Scientist: The target is a DUF421 domain-containing protein from a Clostridiaceae bacterium, possibly just one domain of it. The site is an exposed strand and a neighbouring helix, and our design is a 68-residue minibinder.

Target: MNLERDVDRWVLQELVTYYFGLGSENMEFNVSTDHCGNLTIHASGKIPFIDELPLDELRRSLNNGRAAEVELYYGQLAEVQQGEVNLQLLGDLIDWGKVTIANDVLYISVFRNNNL

Starting binder: NPPPFPMTKLPEIVEDEDTGILYAKIRVRVENLDDGTVDYYDALLEVEKVDGKYRVNLSPFDLLDPIQ

Here is the predicted structure of the unmutated complex.
């Protein structure tokens, strides 16, 4: 079964939760993984009121680099932040990401590279 | 730009008949880069209707078997 690593499932969960929390339609999630722990997720979805999204903040959230303590305590941190619609925990689990908008569609790509 | 797939046009909300717990079903495509296999899953997000809107409750993220 793919996605056996807990962190890979957590990254996917944060993305899916974000799009659902925004009321997205036409959602699509494409996950690529390997045995070395490399992870890429390409997400897309039509967002109502897409012009209200804080794009600069979203890009910053996805590009602050990993936080090892977040991986260690993810369950507790996610429970405390339950109901929030943001990318803060996601950003701490990945190496970098991209955010683009075309028409009403929000595209997010996240990358976690574990070349060990 | 048509999305490649899988796509969730509008998340289906389903109820566990025994517990009454609600879930949003969202399709996910997973590729294993080691051998190129592709599987499709339904991700189940536990949700709760609060003031007429659905909110995601934190729960273990569950992927159902491929539905090919």
């Amino acid at each position: 079964m793919n996605l056996e690593r807990d962190v890979d499932r957590w990254v996917l969960q944060e993305l899916v939760t974000y799009y659902f929390g925004l009321g997205s339609e036409n959602m699509e999630f494409n996950v690529s993984t390997d045995h070395c722990g490399n992870l890429t997720i390409h997400a897309s979805g039509k967002i109502p009121f897409i012009d209200e999204l804080p794009l600069d903040e979203l890009r910053r959230s996805l590009n602050n680099g990993r936080a090892a303590e977040v991986e260690l305590y993810y369950g507790q941190l996610a429970e405390v932040q339950q109901g929030e619609v943001n990318l803060q925990l996601l950003g701490d689990l990945i190496d970098w990401g991209k955010v683009t908008i075309a028409n009403d569609v929000l595209y997010i790509s996240v990358f976690r590279n574990n070349n060990l | 730009n048509p999305p490649p797939f899988p796509m969730t046009k509008l998340p289906e909300i389903v109820e566990d008949e025994d517990t009454g717990i609600l879930y949003a079903k969202i399709r996910v495509r997973v590729e294993n880069l080691d051998d190129g296999t592709v599987d499709y899953y339904d991700a189940l997000l536990e949700v709760e209707k609060v003031d007429g809107k659905y909110r995601v409750n934190l729960s273990p993220f569950d992927l159902l078997d491929p539905i090919q």

Colleague: The structures and outcomes here are all computed predictions, with no binding measurements behind them. The binder's second strand pairs with the target's backbone from Phe29 to Thr33, while hydrophobic side chains cover target Leu12, Val16 and Phe20 on the helix.

Scientist: Binder Asn32, on that second strand, hydrogen-bonds to target Asn2. Suppose we introduce Asn32→Asp. What happens to binding?

Colleague: Probably little change, so we keep Asn32. Aspartate loses the bond and only grazes target Thr33, suggesting the bond contributes little.

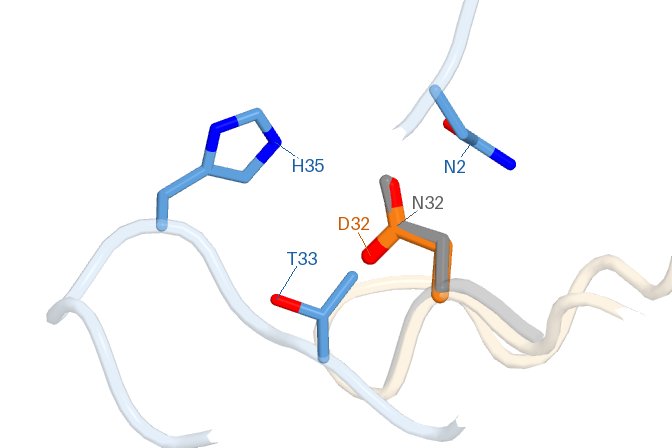
Asn32→Asp near target Asn2, Thr33 and His35, with the old side chain gray, the new one orange and target residues blue. Only one of the repeated predictions is pictured each time, with dashes for its possible hydrogen bonds; the discussion ignores those that don't recur across predictions.

Scientist: Binder Arg27, on the same strand, just brushes target Phe29. Is binding lower or higher after Arg27→Ala?

Colleague: Neither, as predicted, and Arg27 stays. Alanine makes the same glancing contact, so the long side chain seems unimportant to the interface.

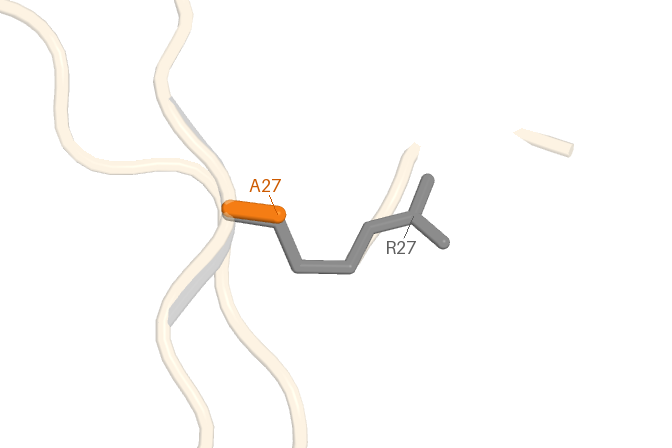
A close-up of Arg27→Ala.

Scientist: Next door, binder Val28 rests against target Leu12 and Phe29. Is the Val28→Phe mutant a downgrade?

Colleague: Yes, a large predicted downgrade. The ring touches the same residues, but the binder shifts and loses packing on target Leu3, Val16 and Thr17. The space between helix and strand is probably too tight for it.

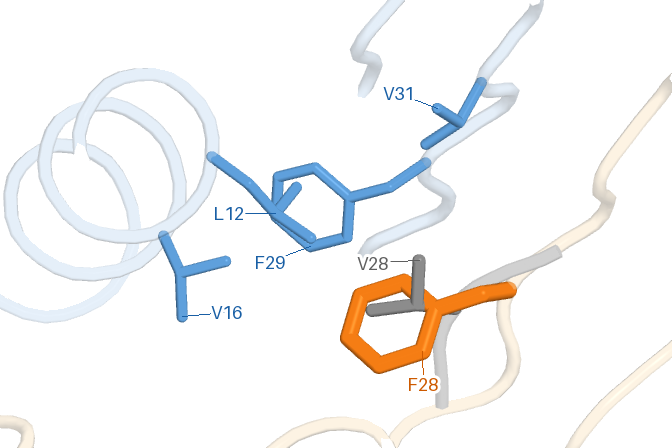
Val28→Phe with target Leu12, Val16, Phe29 and Val31.

Scientist: Phe61, in a binder loop, lies on target Leu12 and Gln13. What would Phe61→Met do?

Colleague: Binding is predicted to improve, making this the best design so far. Methionine keeps both contacts and reaches target Val16, while its backbone hydrogen-bonds to Gln13. A flexible hydrophobic chain may help the loop settle against the helix.

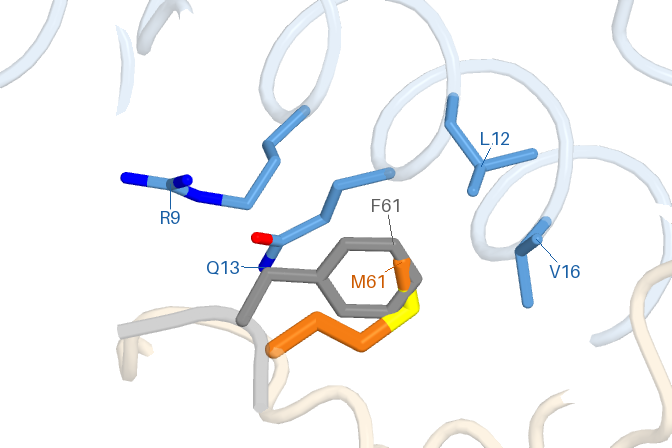
Phe61→Met with target Arg9, Leu12, Gln13 and Val16.

Scientist: Leu58, in the same loop, touches target Ala78, Glu79 and Gln82. Does Leu58→Glu lower or raise binding?

Colleague: The prediction is essentially unchanged, so we keep leucine. Glutamate hydrogen-bonds to target Gln82 but sits near the negative Glu79, and the two effects may cancel.

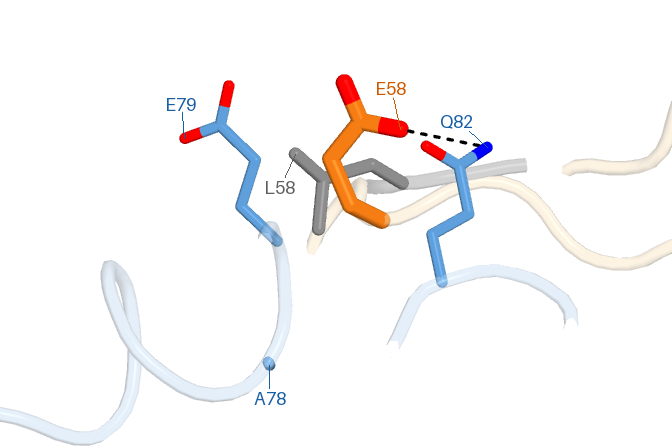
Leu58→Glu with target Ala78, Glu79 and Gln82.

Scientist: Binder Arg29 pairs through its backbone with target Phe29 and Val31 and lies against Asn30. Is Arg29→Ser a step down from the best design so far?

Colleague: Yes, predicted binding is far worse. Serine retains the pairing and even hydrogen-bonds to target Asn30, but elsewhere some packing on target Met27 and Phe20 disappears. Arginine's long chain may help seat the binder in a way serine cannot.

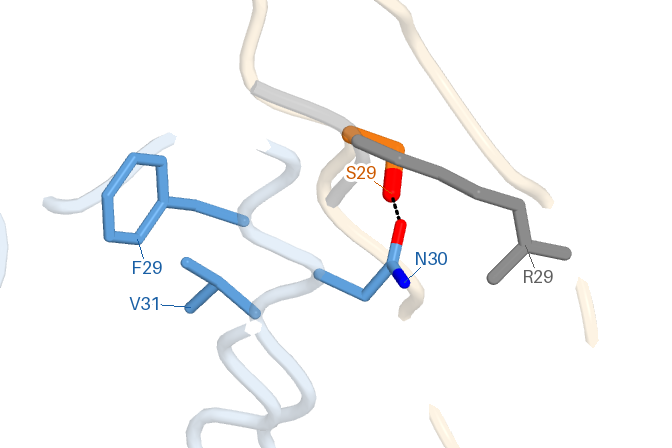
Arg29→Ser with target Phe29, Asn30 and Val31.

Scientist: Thr8, in a binder loop, currently just skims target Glu25 and Asn26. Suppose we make Thr8→Pro?

Colleague: Expect little change, so Thr8 stays. Proline only brushes target Asn26, and such a light contact probably places few demands on the residue.

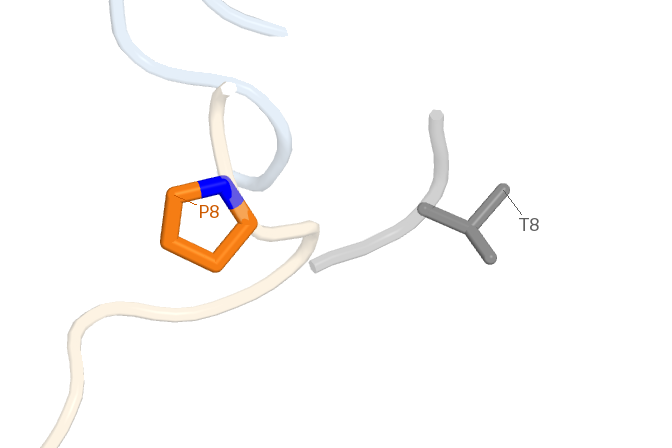
Thr8→Pro, with the old binder laid onto the new pose.

Scientist: Binder Asp34, in a loop, hydrogen-bonds to target His35 but lies close to the target's own Asp34. Binder Tyr41, on the third strand, grazes target Asn2. Is binding lower or higher after Asp34→Glu/Tyr41→Arg?

Colleague: About the same in the prediction, and neither is kept. Glu34 avoids the like charge and still touches target His35, but gives up the hydrogen bonds, possibly an even trade. Arg41 hardly reaches target Asn2.

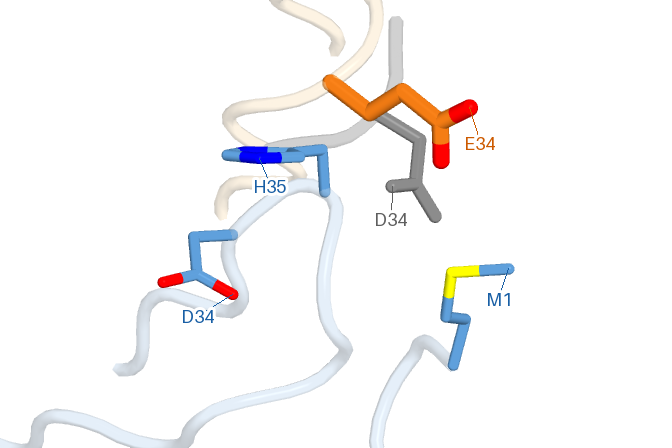
Binder Asp34→Glu with target Met1, Asp34 and His35.

Scientist: Binder Val56, on the fourth strand, covers target Thr17 and Phe20, and Leu58 still meets target Ala78, Glu79 and Gln82. Should Val56→Pro/Leu58→Arg count as a downgrade?

Colleague: No, a predicted upgrade, and both carry forward. Proline keeps valine's contacts, while arginine rests on target Ala78 and forms a salt bridge with Glu14. A positive charge plausibly suits this acidic neighbourhood better than leucine or glutamate, but the mutations come together, so neither gets sole credit.

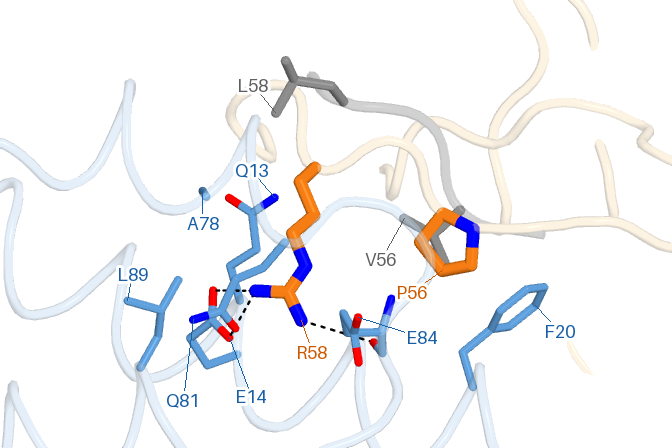
Val56→Pro/Leu58→Arg with target residues including Glu14, Phe20 and Ala78.

Scientist: Binder Met61 touches target Leu12, Gln13 and Val16. What happens if we revert it with Met61→Phe?

Colleague: Little change is predicted, and Met61 stays. Phenylalanine now also reaches target Val16 and makes the backbone bond to Gln13. Methionine's earlier advantage apparently depends on the surrounding loop.

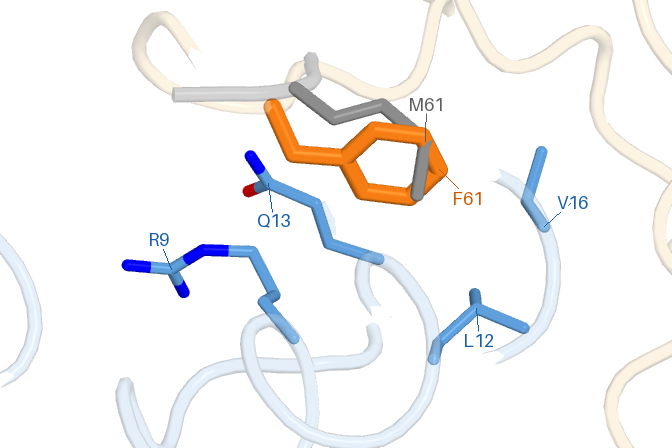
Met61→Phe with target Arg9, Leu12, Gln13 and Val16.

Scientist: In this design, binder Thr8 makes backbone hydrogen bonds with target Asn26 and Met27 and leans on Met27. Is binding weaker or stronger with Thr8→Met?

Colleague: Neither, by the prediction, so we keep threonine. Methionine loses those bonds and only skims target Asn26, which suggests they are dispensable.

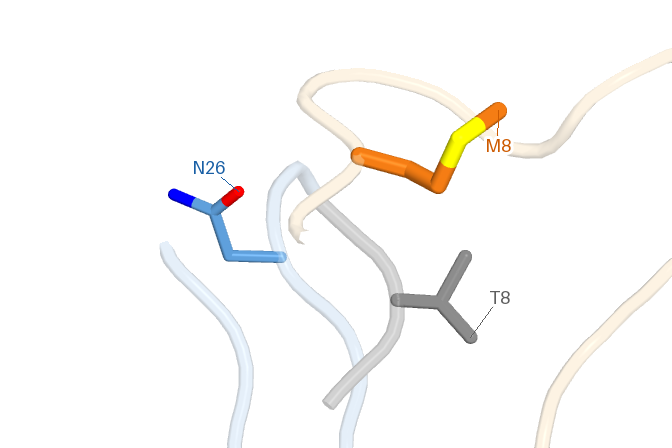
Thr8→Met near target Asn26, with the old binder laid onto the new pose.

Scientist: Starting from those same threonine contacts, is Thr8→Val a downgrade?

Colleague: No, a predicted lateral move, and it isn't kept. Valine just brushes target Glu25. With proline, methionine and valine all tolerated, this position seems peripheral.

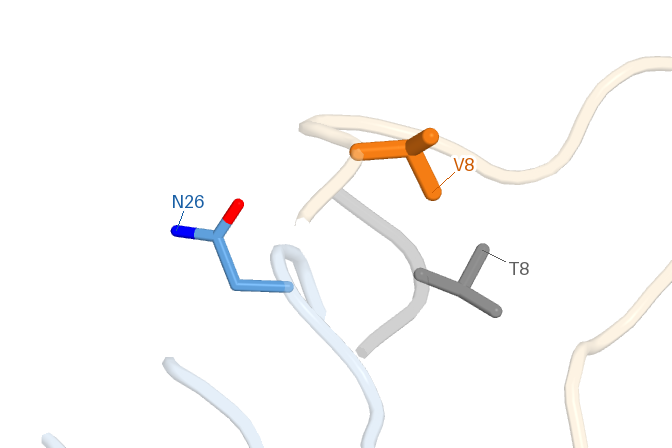
Thr8→Val near target Asn26, with the old binder laid onto the new pose.

Scientist: Binder Leu63, on the fifth strand, sits against target Leu3. Suppose we introduce Leu63→Val?

Colleague: Binding is expected to improve, and this becomes the best design so far. Val63 nestles against target Asn2 and Arg9, and its backbone hydrogen-bonds to Asn2. The shorter, strand-favoring side chain may let the backbone approach the target's N-terminus.

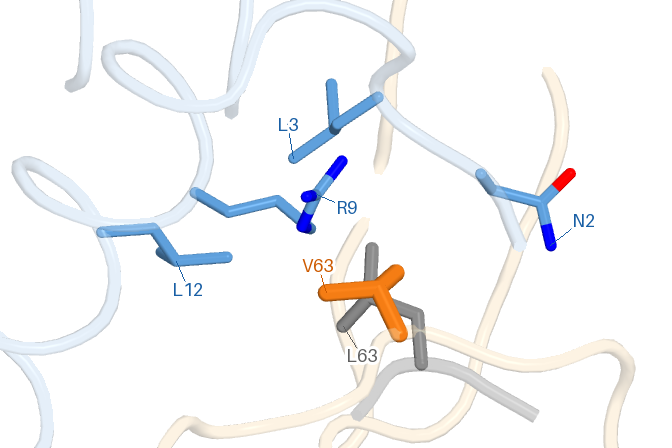
Leu63→Val with target Asn2, Leu3, Arg9 and Leu12.

Scientist: Binder Arg29 pairs with the target strand and touches its Asn30, while binder Asp34 bonds to target His35. Is binding lower or higher after Arg29→Leu/Asp34→Glu?

Colleague: Lower, in the prediction. Leucine keeps arginine's contacts, Glu34 loses the hydrogen bonds, and binder Val30 slips off target Val31. Since Asp34→Glu is tolerated in the earlier pair and serine at 29 is not, I suspect the loss of arginine. However, this mutant doesn't isolate it, and leucine's contacts don't explain the drop.

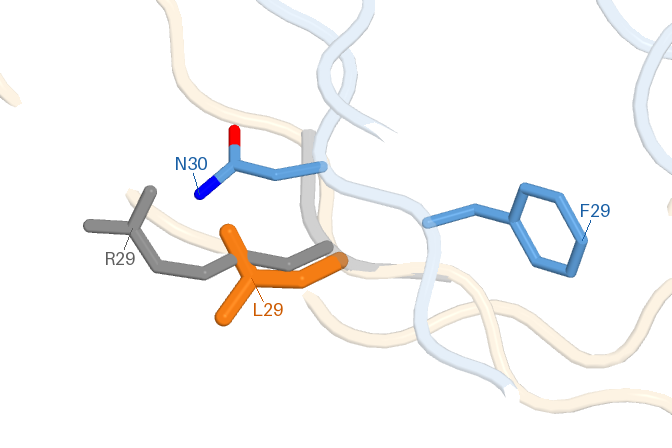
Arg29→Leu with target Phe29 and Asn30.

Scientist: Binder Leu33, just past the second strand, touches target Ser32 and pairs with Thr33. Binder Met61 covers target Leu12, Gln13 and Val16. Is Leu33→Phe/Met61→Trp a step down?

Colleague: Yes, a large one in predicted binding. Phe33 moves onto target Asp34 and His35, and the backbone pairing with target Thr33 is lost. Trp61 loses target Val16 and the bond to Gln13. Either ring may be too bulky, and their effects can't be separated.

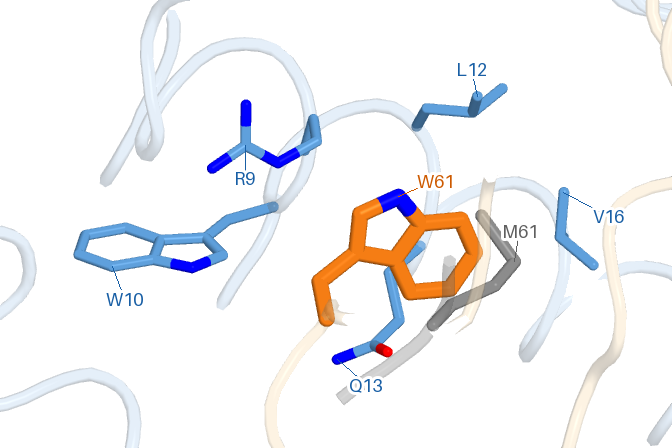
Met61→Trp with target Arg9, Trp10, Leu12, Gln13 and Val16.

Scientist: Binder Asp34 bonds to target His35, and binder Val63 holds target Asn2 and Arg9. What would Asp34→Leu/Val63→Ile do?

Colleague: Binding is predicted to weaken. Leu34 touches target His35 without hydrogen bonds. Ile63 rests on target Leu3, as leucine does there, and loses the bonds to Asn2. Either loss of polar contacts could be responsible.

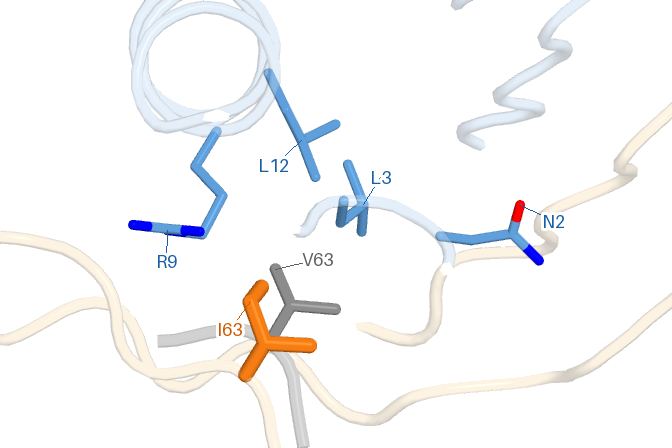
Val63→Ile with target Asn2, Leu3, Arg9 and Leu12.

Scientist: Binder Val30, on the second strand, fits against target Leu3 and Val31. Does binding fall or rise with Val30→Leu?

Colleague: Predicted binding falls sharply. Leucine keeps both contacts and adds target Asn2, but binder Val63 loses a hydrogen bond to Asn2 and its contact with target Arg9. The extra bulk probably crowds the target's N-terminus.

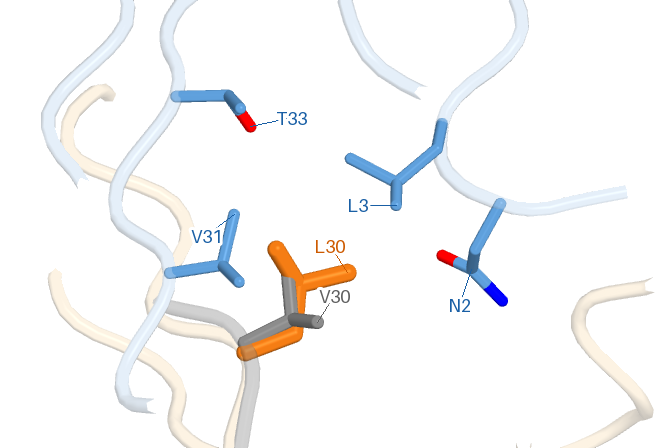
Val30→Leu with target Asn2, Leu3, Val31 and Thr33.

Scientist: Which design is best overall?

Colleague: The one carrying Val56→Pro/Leu58→Arg/Phe61→Met/Leu63→Val. It is predicted to bind far better than the starting binder, and its interface is modelled with confidence.

Final binder: NPPPFPMTKLPEIVEDEDTGILYAKIRVRVENLDDGTVDYYDALLEVEKVDGKYRPNRSPMDVLDPIQ

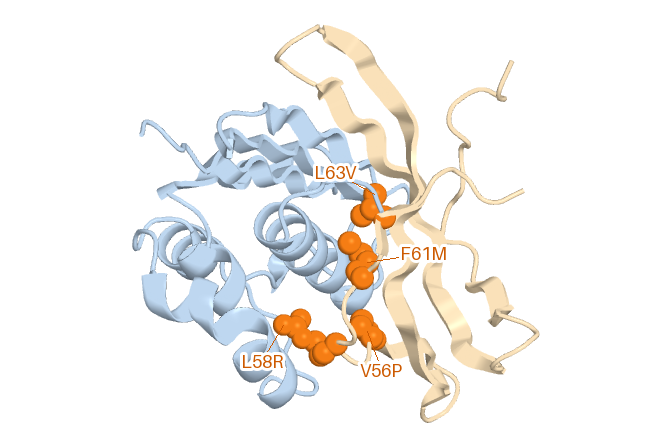
The final complex, with the target pale blue, the binder pale orange and the side chains that differ from the start as orange spheres.

Scientist: So what does this target want from a binder?

Colleague: The predictions favor backbone pairing from binder positions 29, 31 and 33 to the target's exposed strand, with compact valines at 28 and 30 and arginine at 29. Hydrophobic binder residues, including Ile26, Leu45, Val47 and Tyr54, cover the patch around target Val16 and Phe20.

They also favor binder Pro56 together with Arg58, which reaches target Glu14. With that pair present, either methionine or phenylalanine serves at 61. Valine is favored at 63, where the backbone bonds to target Asn2. Binder positions 8, 27 and 32 tolerate the changes tried.

They argue against extra bulk at binder positions 28 and 30, against serine at 29, and against the pairs Arg29→Leu/Asp34→Glu, Leu33→Phe/Met61→Trp and Asp34→Leu/Val63→Ile. The target appears to prefer side chains that fit snugly and leave the backbone hydrogen bonds along its strand and N-terminus intact.